# Mutating a minibinder against a DsrE/DsrF-like protein

Target, a DsrE/DsrF-like family protein from Gammaproteobacteria: MAKDSNDPTRRQFLAGAGGLAGALVLTPTVRAAEDRPSFPGEDPEVRIVFQINRDDPDYYGQILFSMGEILRQLDNQARLVAVGFGPGLRMLLKDPPETVSGELSDRIRSLMVYDADFRACRNTMDAMGLTDEELLDGVSPVPAGVLEMAQLQQEGYSYVAW

Starting binder, 76 residues: GPKTPLTEKNKEEVINFIKEKTKDPDEIDVLKKQVLGYNSKPYAADYLDYKKERSKNKLGKDFLQLLDDVKEFVKQ

In silico complex, binder last:
């Protein structure tokens, strides 16, 4: 391969001052394959996890509005996860209680089109006698909501509470 | 190759194709912003595979099929 897809054609940020004089730039020396461009949302700098642990319509509304606003402000360059446990799990149900607006599933689906994730605590589901079929389509059960929160923060997600 | 251009004329054709396949304004907006940010047909197609993988456990068969349809259209 003449150009060698392993070529270290890396992104030199030839920052104004001219880049690096040195070929020994520090340099993504030869990697095995030619780098592809990063995809939108693949590794965004902004990663946020939201806790959903109360059954309160104003609370639900503020979380969903904030998620949408973050995506608008950052041109979709954010990874957003909302984790429901305790009373907050009710936001994630197909047949939610009256505290959840009838438009909630539409808002959640819209956010999922923009790659947001909604996750449900299995322990809360078991305590409430709920099965996976009772979750909104696209909501992912996880073994324990609090542990999911902790693991995401260890991966670099910023925690936002309401 | 991987550098086959996705020209501005191609991008207009892709937008029209998306609008023929879906009336959901969020689906149109996302695909328009994310797919047409590339100037390479192979990279746009690769992104659609990535988006499908991110979507497969969240969104239904109609959206996943839309991603495949747009991918095939872009590759033409």
């Amino acid at each position: 391969m003449a150009k060698d897809s392993n070529d270290p054609t890396r992104r030199q940020f030839l920052a104004g001052a001219g880049g690096l004089a040195g070929a020994l730039v520090l340099t993504p020396t030869v990697r095995a394959a030619e780098d592809r461009p990063s995809f939108p949302g693949e590794d965004p700098e902004v990663r946020i996890v939201f806790q959903i642990n109360r059954d309160d319509p104003d609370y639900y509304g503020q979380i969903l509005f904030s998620m949408g606003e973050i995506l608008r402000q950052l041109d979709n360059q954010a990874r957003l996860v909302a984790v429901g446990f305790g009373p907050g799990l009710r936001m994630l149900l197909k047949d939610p209680p009256e505290t959840v607006s009838g438009e909630l599933s539409d808002r959640i689906r819209s956010l999922m089109v923009y790659d947001a994730d909604f996750r449900a605590c299995r322990n809360t589901m078991d305590a409430m006698g709920l099965t996976d079929e009772e979750l909104l389509d696209g909501v992912s059960p996880v073994p324990a909501g609090v542990l999911e929160m902790a693991q995401l923060q260890q991966e670099g997600y910023s925690y936002v509470a309401w | 190759g991987p550098k086959t251009p996705l020209t501005e004329k191609n991008k207009e054709e892709v937008i029209n194709f998306i609008k023929e396949k879906t009336k959901d304004p969020d689906e149109i907006d996302v695909l328009k912003k994310q797919v047409l940010g590339y100037n390479s047909k192979p990279y746009a197609a690769d992104y659609l595979d990535y988006k499908k993988e991110r979507s497969k456990n969240k969104l239904g068969k109609d959206f996943l099929q839309l991603l495949d349809d747009v991918k095939e259209f872009v590759k033409q």

The site comprises a target loop bearing Pro37, Phe39 and Pro40, a helical stretch from Arg109 to Tyr114, and the acidic Asp115 and Asp117 just beyond. The binder meets it with helices 2 and 3 and nearby loops. All structures and binding outcomes here are computed predictions, not laboratory measurements. Each variant is made from the current lead and compared with it.

## 1. K51N

Binder Lys51, in helix 3, forms a salt bridge with target Asp115 and a hydrogen bond to the Val113 backbone. The variant scores far below the starting design. No reliable bound arrangement emerges, probably because the shorter, neutral asparagine supplies neither the reach nor the charge.

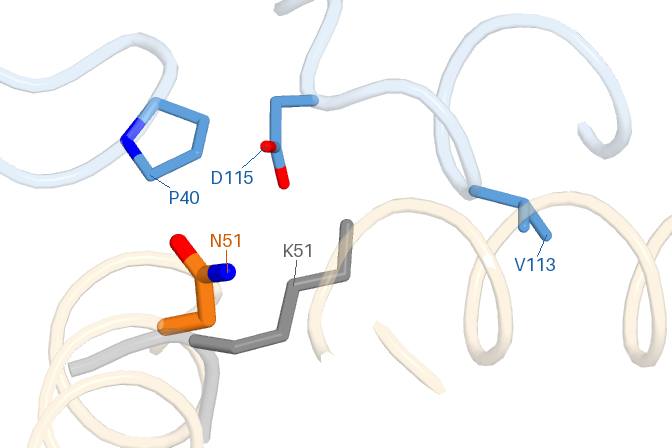
K51N overlaid on the earlier pose near target Pro40, Val113 and Asp115, with the old side chain gray, the new one orange and target residues blue. Each close-up shows one of several predicted models, with close polar atoms joined by dashes; some don't hold up in repeat predictions, and the text doesn't count them.

## 2. Y43D

Binder Tyr43, in helix 3, rests against target Pro37. With aspartate here, predicted affinity rises, and the variant becomes the current lead. Asp43 touches the same proline, so the contacts do not explain the gain, though the ring is evidently dispensable.

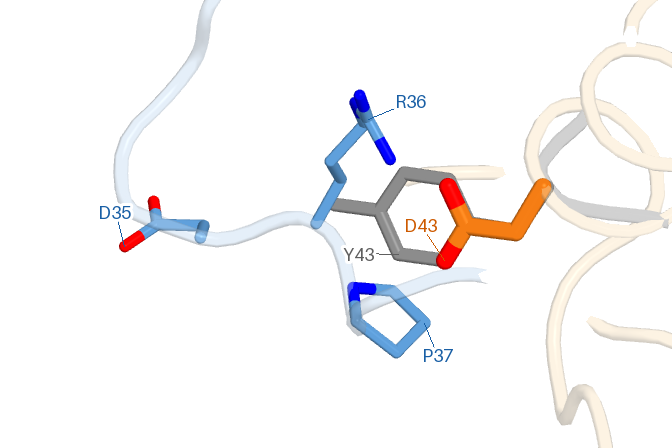
Y43D beside target Asp35, Arg36 and Pro37.

## 3. D29W

In helix 2, binder Asp29 hydrogen-bonds to target Tyr114. The variant is predicted to bind more weakly. Tryptophan lies against Tyr114, whose hydrogen bond passes to binder Asp26, while binder Tyr50 leaves target Pro40. Aromatic packing seems a poor substitute for the original polar contact.

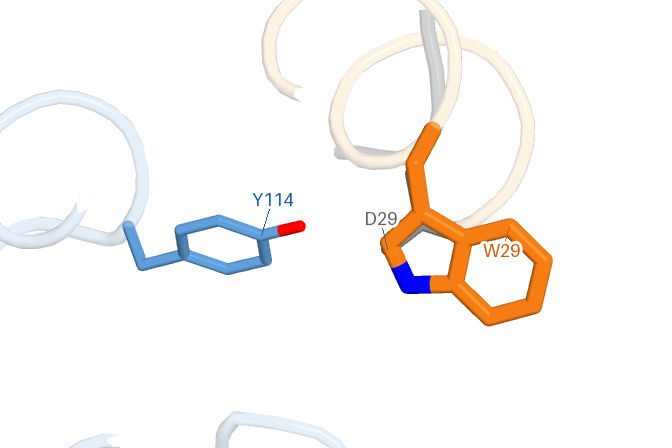
D29W beside target Tyr114.

## 4. D26F

Binder Asp26, also in helix 2, hydrogen-bonds to target Ser110 and touches Tyr114. The modelled interface deteriorates sharply. Phenylalanine contacts both residues but cannot make the hydrogen bond, and binder Asp46 and Tyr50 lose contact with target Phe39 and Pro40, respectively. The bulky ring may shift the whole binder.

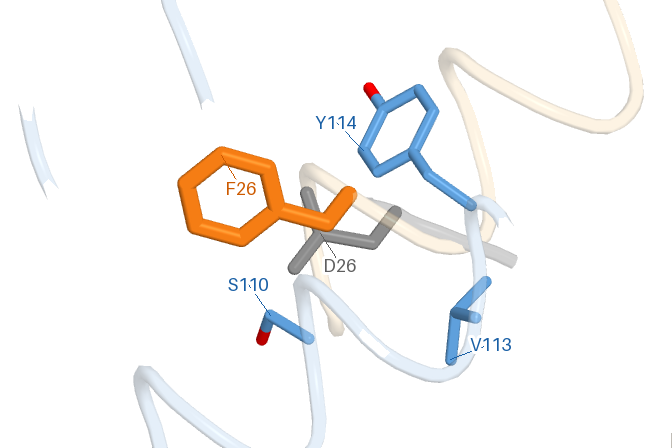
D26F with target Ser110, Val113 and Tyr114.

## 5. E27K/K58R

Binder Glu27, in helix 2, pairs with target Arg109 and touches Val113. Lys58, in the loop after helix 3, bridges to target Asp117, bonds to the backbone of Asp115 and Ala116, and touches Met112 and Gly138. Predicted affinity falls steeply. Arg58 retains only the salt bridge, and binder residues 24, 27 and 59 all lose Arg109. Charge reversal beside that arginine is a plausible cause, but either mutation could contribute.

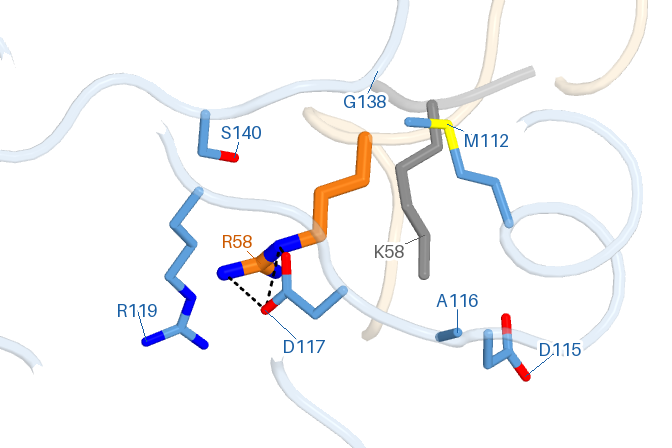
K58R among target Met112, Asp115, Ala116, Asp117 and Gly138.

## 6. Y50F

Binder Tyr50, in helix 3, lies against target Phe39, Pro40 and Glu42 and hydrogen-bonds to the Pro40 backbone. The variant scores far below the current lead and has no dependable docked position. Only the hydroxyl is removed, suggesting that a ring sits poorly here without its polar tip.

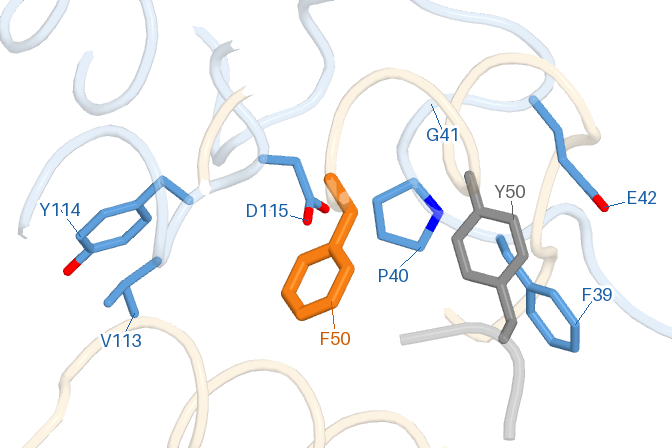
Y50F overlaid on the earlier pose near target Phe39, Pro40, Gly41 and Glu42.

## 7. D26E

This mutation lengthens binder Asp26, the partner of target Ser110 and Tyr114, by one methylene. The variant is expected to be a weaker binder. Glutamate keeps the hydrogen bond and touches both residues, so no lost contact accounts for the result. Together with D26F, it suggests a preference for a short side chain.

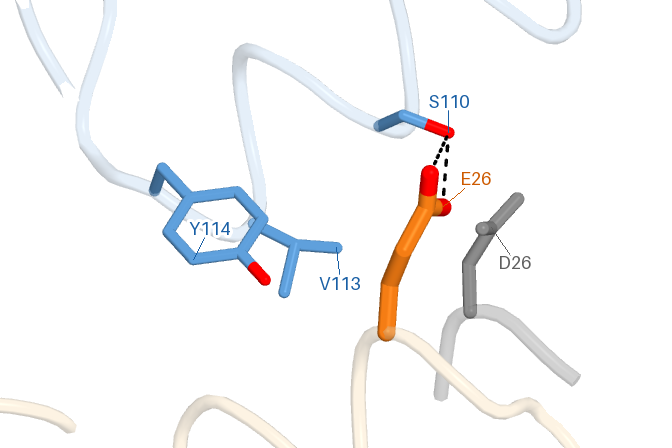
D26E with target Ser110, Val113 and Tyr114.

## 8. G37K/N57D

Binder Gly37, in helix 2, has no persistent target contact, and loop residue Asn57 only grazes target Gly138. The modelled interface improves, and both mutations join Y43D in the current lead. Lys37 forms a salt bridge with target Asp75, and binder Gln34 moves from Pro40 to hydrogen-bond with that aspartate, although binder Arg54 loses its salt bridge to Asp115. Asp57 remains peripheral. Engaging Asp75 is the likely benefit, but neither mutation is tested alone.

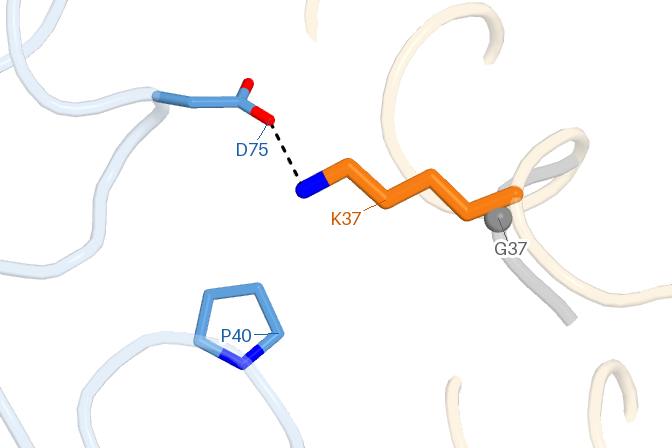
G37K with target Pro40 and Asp75.

## 9. L59F

Binder Leu59, a loop residue, nestles against target Arg109, Met112 and Val113. The variant scores below the current lead. Phenylalanine keeps these neighbors, but binder Gln34 abandons Asp75 for Pro40. The larger ring may nudge the binder out of register.

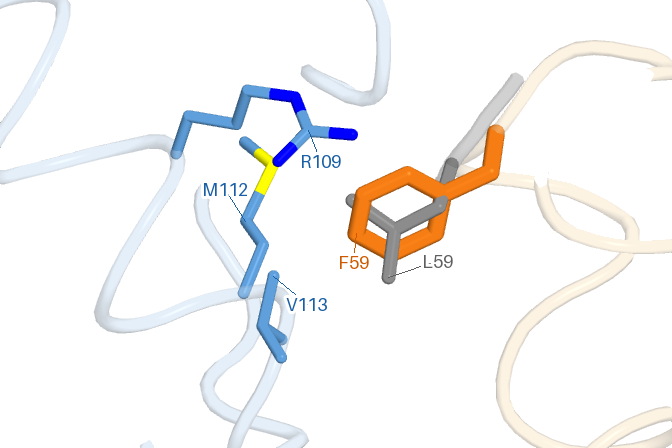
L59F against target Arg109, Met112 and Val113.

## 10. Y50R/D57S

Binder Tyr50 holds the target's Phe39 loop, whereas Asp57 merely brushes Gly138. Predicted affinity falls. Arg50 keeps Phe39 and pairs with Glu42 but gives up Pro40, and binder Gln34 loses Asp75. Ser57 stays marginal. The new salt bridge may not repay the lost tyrosine contacts, though the two mutations cannot be separated.

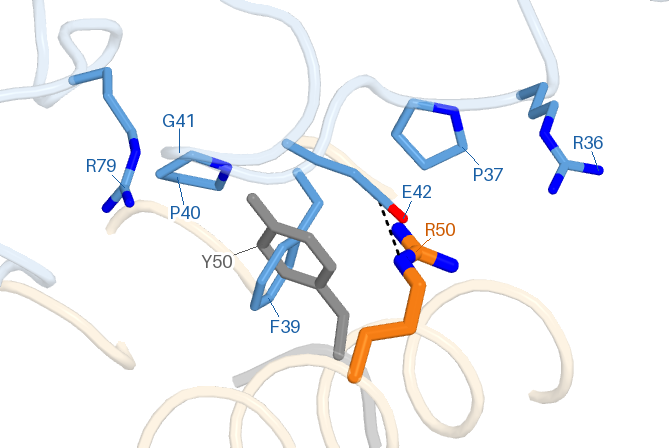
Y50R near target Phe39, Pro40, Glu42 and Arg79.

## 11. Y38H/Y47F

Binder Tyr38, in the loop between helices 2 and 3, covers target Pro37 and Phe39, while Tyr47 of helix 3 covers Phe39 and Pro40. The variant is expected to be a far weaker binder. It cannot be placed on the target with confidence. Either the smaller, more polar histidine or the missing Tyr47 hydroxyl might upset this aromatic cluster.

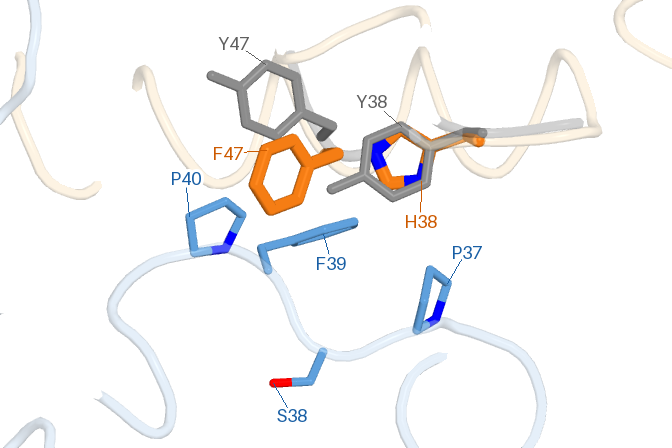
Y38H/Y47F overlaid on the earlier pose near target Pro37, Ser38, Phe39 and Pro40.

## 12. Q34Y/L59N

Binder Gln34, in helix 2, hydrogen-bonds to target Asp75, and Leu59 contacts Arg109, Met112 and Val113. The modelled interface deteriorates greatly. Tyr34 touches Pro40, Asp75 and Asn76 without that bond, Asn59 hardly reaches Met112 and Val113, and binder Asp24 and Glu27 lose Arg109. Removing a hydrophobic anchor could loosen this end, though the added tyrosine may share the blame.

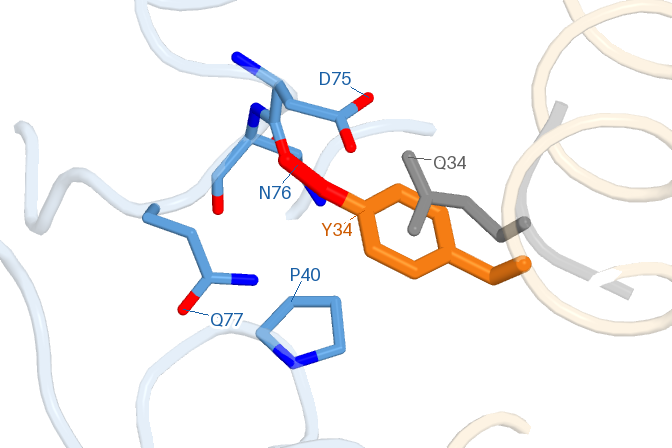
Q34Y with target Pro40, Asp75, Asn76 and Gln77.

## 13. D29E/Q34N

Binder Asp29 and Gln34 hydrogen-bond to target Tyr114 and Asp75, respectively. The variant is predicted to bind more weakly. Both bonds vanish, leaving Glu29 skimming Tyr114 and Asn34 skimming Pro40, although binder Lys33 picks up Asp75. Each mutation preserves the functional group but changes its reach, which probably matters at one or both positions.

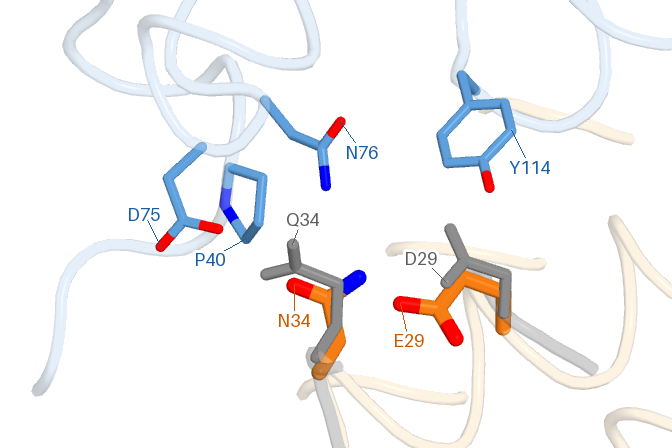
D29E/Q34N with target Pro40, Asp75, Asn76 and Tyr114.

## 14. D29F

Phenylalanine replaces binder Asp29, the hydrogen-bond partner of target Tyr114. The variant scores below the current lead. The ring leans on Tyr114, binder Glu27 loses Val113, and Lys33 pairs with Asp75. As with tryptophan, packing apparently fails to replace the hydrogen bond.

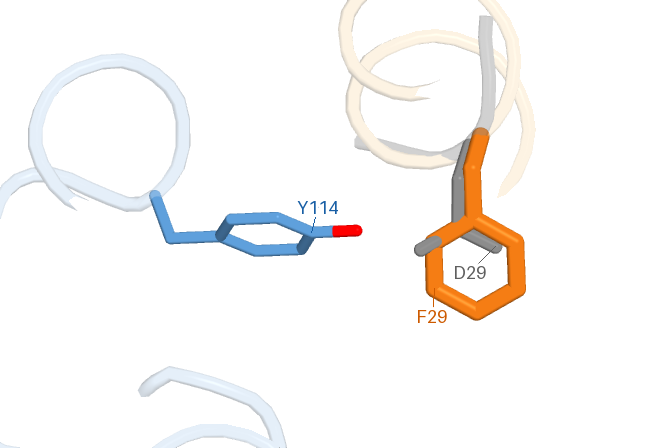
D29F beside target Tyr114.

## 15. K51L

Binder Lys51, which links to target Asp115 and the Val113 backbone, becomes leucine. Predicted affinity falls by a wide margin. Leu51 makes no lasting target contact, and binder Arg54 and Lys58 pair with Asp115 instead. Since asparagine also fares badly, the long, charged side chain seems important at this exact position.

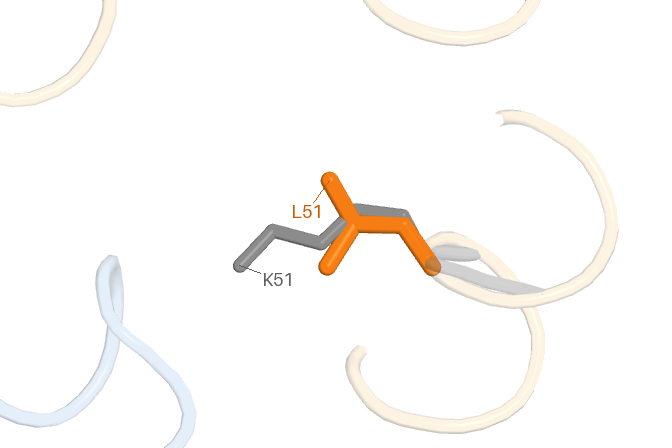
K51L with the old binder overlaid on the new pose, where no target residue is near enough to be drawn.

## 16. Y50F/K58Y

Binder Tyr50 bonds to the target's Pro40 backbone, and Lys58 engages Met112, Asp117 and the backbone of Asp115 and Ala116. The variant is predicted to bind much more weakly. Phe50 retains Phe39 and Glu42 but loses Pro40. Tyr58 hydrogen-bonds to Asp115 but cannot form the Asp117 salt bridge. Y50F alone is already very damaging in an earlier lead, so the cost of K58Y is uncertain.

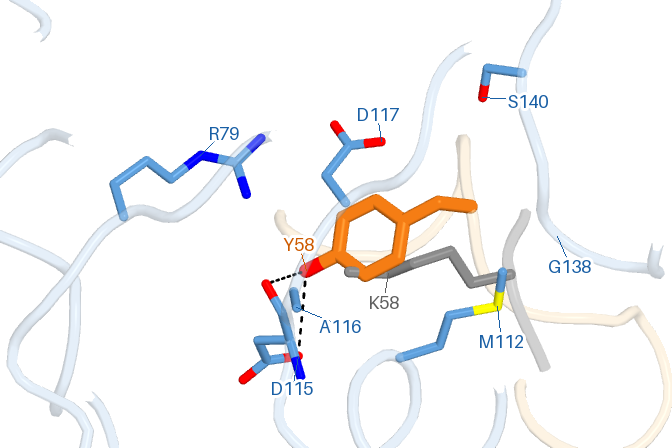
K58Y among target Met112, Asp115, Ala116 and Asp117.

## 17. Y50A

Alanine removes the ring of binder Tyr50, which contacts target Phe39, Pro40 and Glu42. The modelled interface deteriorates. Ala50 touches only Phe39, and binder Gln34 and Lys37 both release Asp75. The penalty is milder than for Y50F, albeit against a different lead, so the missing hydrogen bond is unlikely to be the whole explanation for phenylalanine's result.

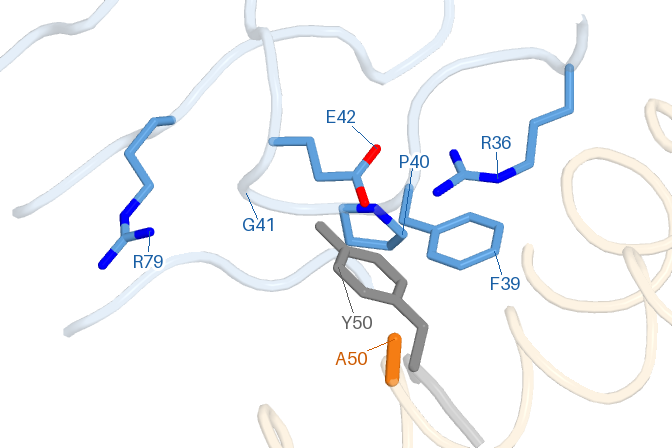
Y50A near target Phe39, Pro40, Gly41 and Glu42.

## What the target wants from a binder

The best design is variant 8, carrying G37K/Y43D/N57D. It scores far above the starting design, and its interface is predicted with confidence.

Final sequence: GPKTPLTEKNKEEVINFIKEKTKDPDEIDVLKKQVLKYNSKPDAADYLDYKKERSKDKLGKDFLQLLDDVKEFVKQ

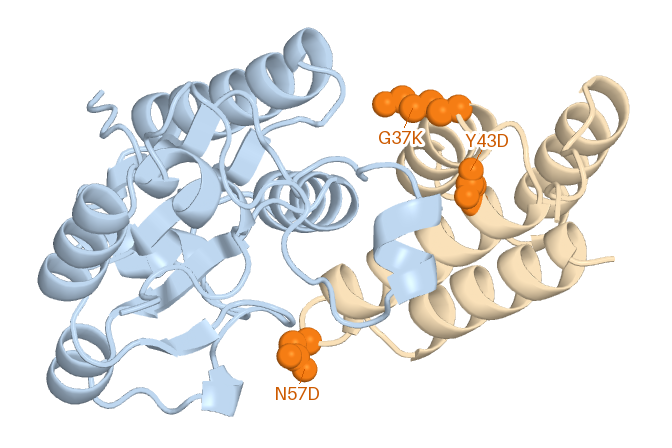
The final complex, with the target pale blue, the binder pale orange and the side chains that differ from the start shown as orange spheres.

The predictions most clearly favor binder Lys51, reaching target Asp115 and the Val113 backbone, and Tyr50, combining ring contact with a hydrogen bond to the Pro40 backbone. Along the target helix they favor short carboxylates at binder positions 26 and 29, facing Ser110 and Tyr114, and leucine at 59, against Met112 and Val113. Aspartate is preferred to tyrosine at 43, for reasons that remain unclear.

Paired mutations give less certain support to binder Tyr38 and Tyr47 around target Phe39, Glu27 opposite Arg109, Lys58 at Asp117, and Gln34 and Lys37 at Asp75. The predictions argue against aromatic rings at 26, 29 and 59, neutral residues at 51, and the assumption that a conservative mutation is harmless.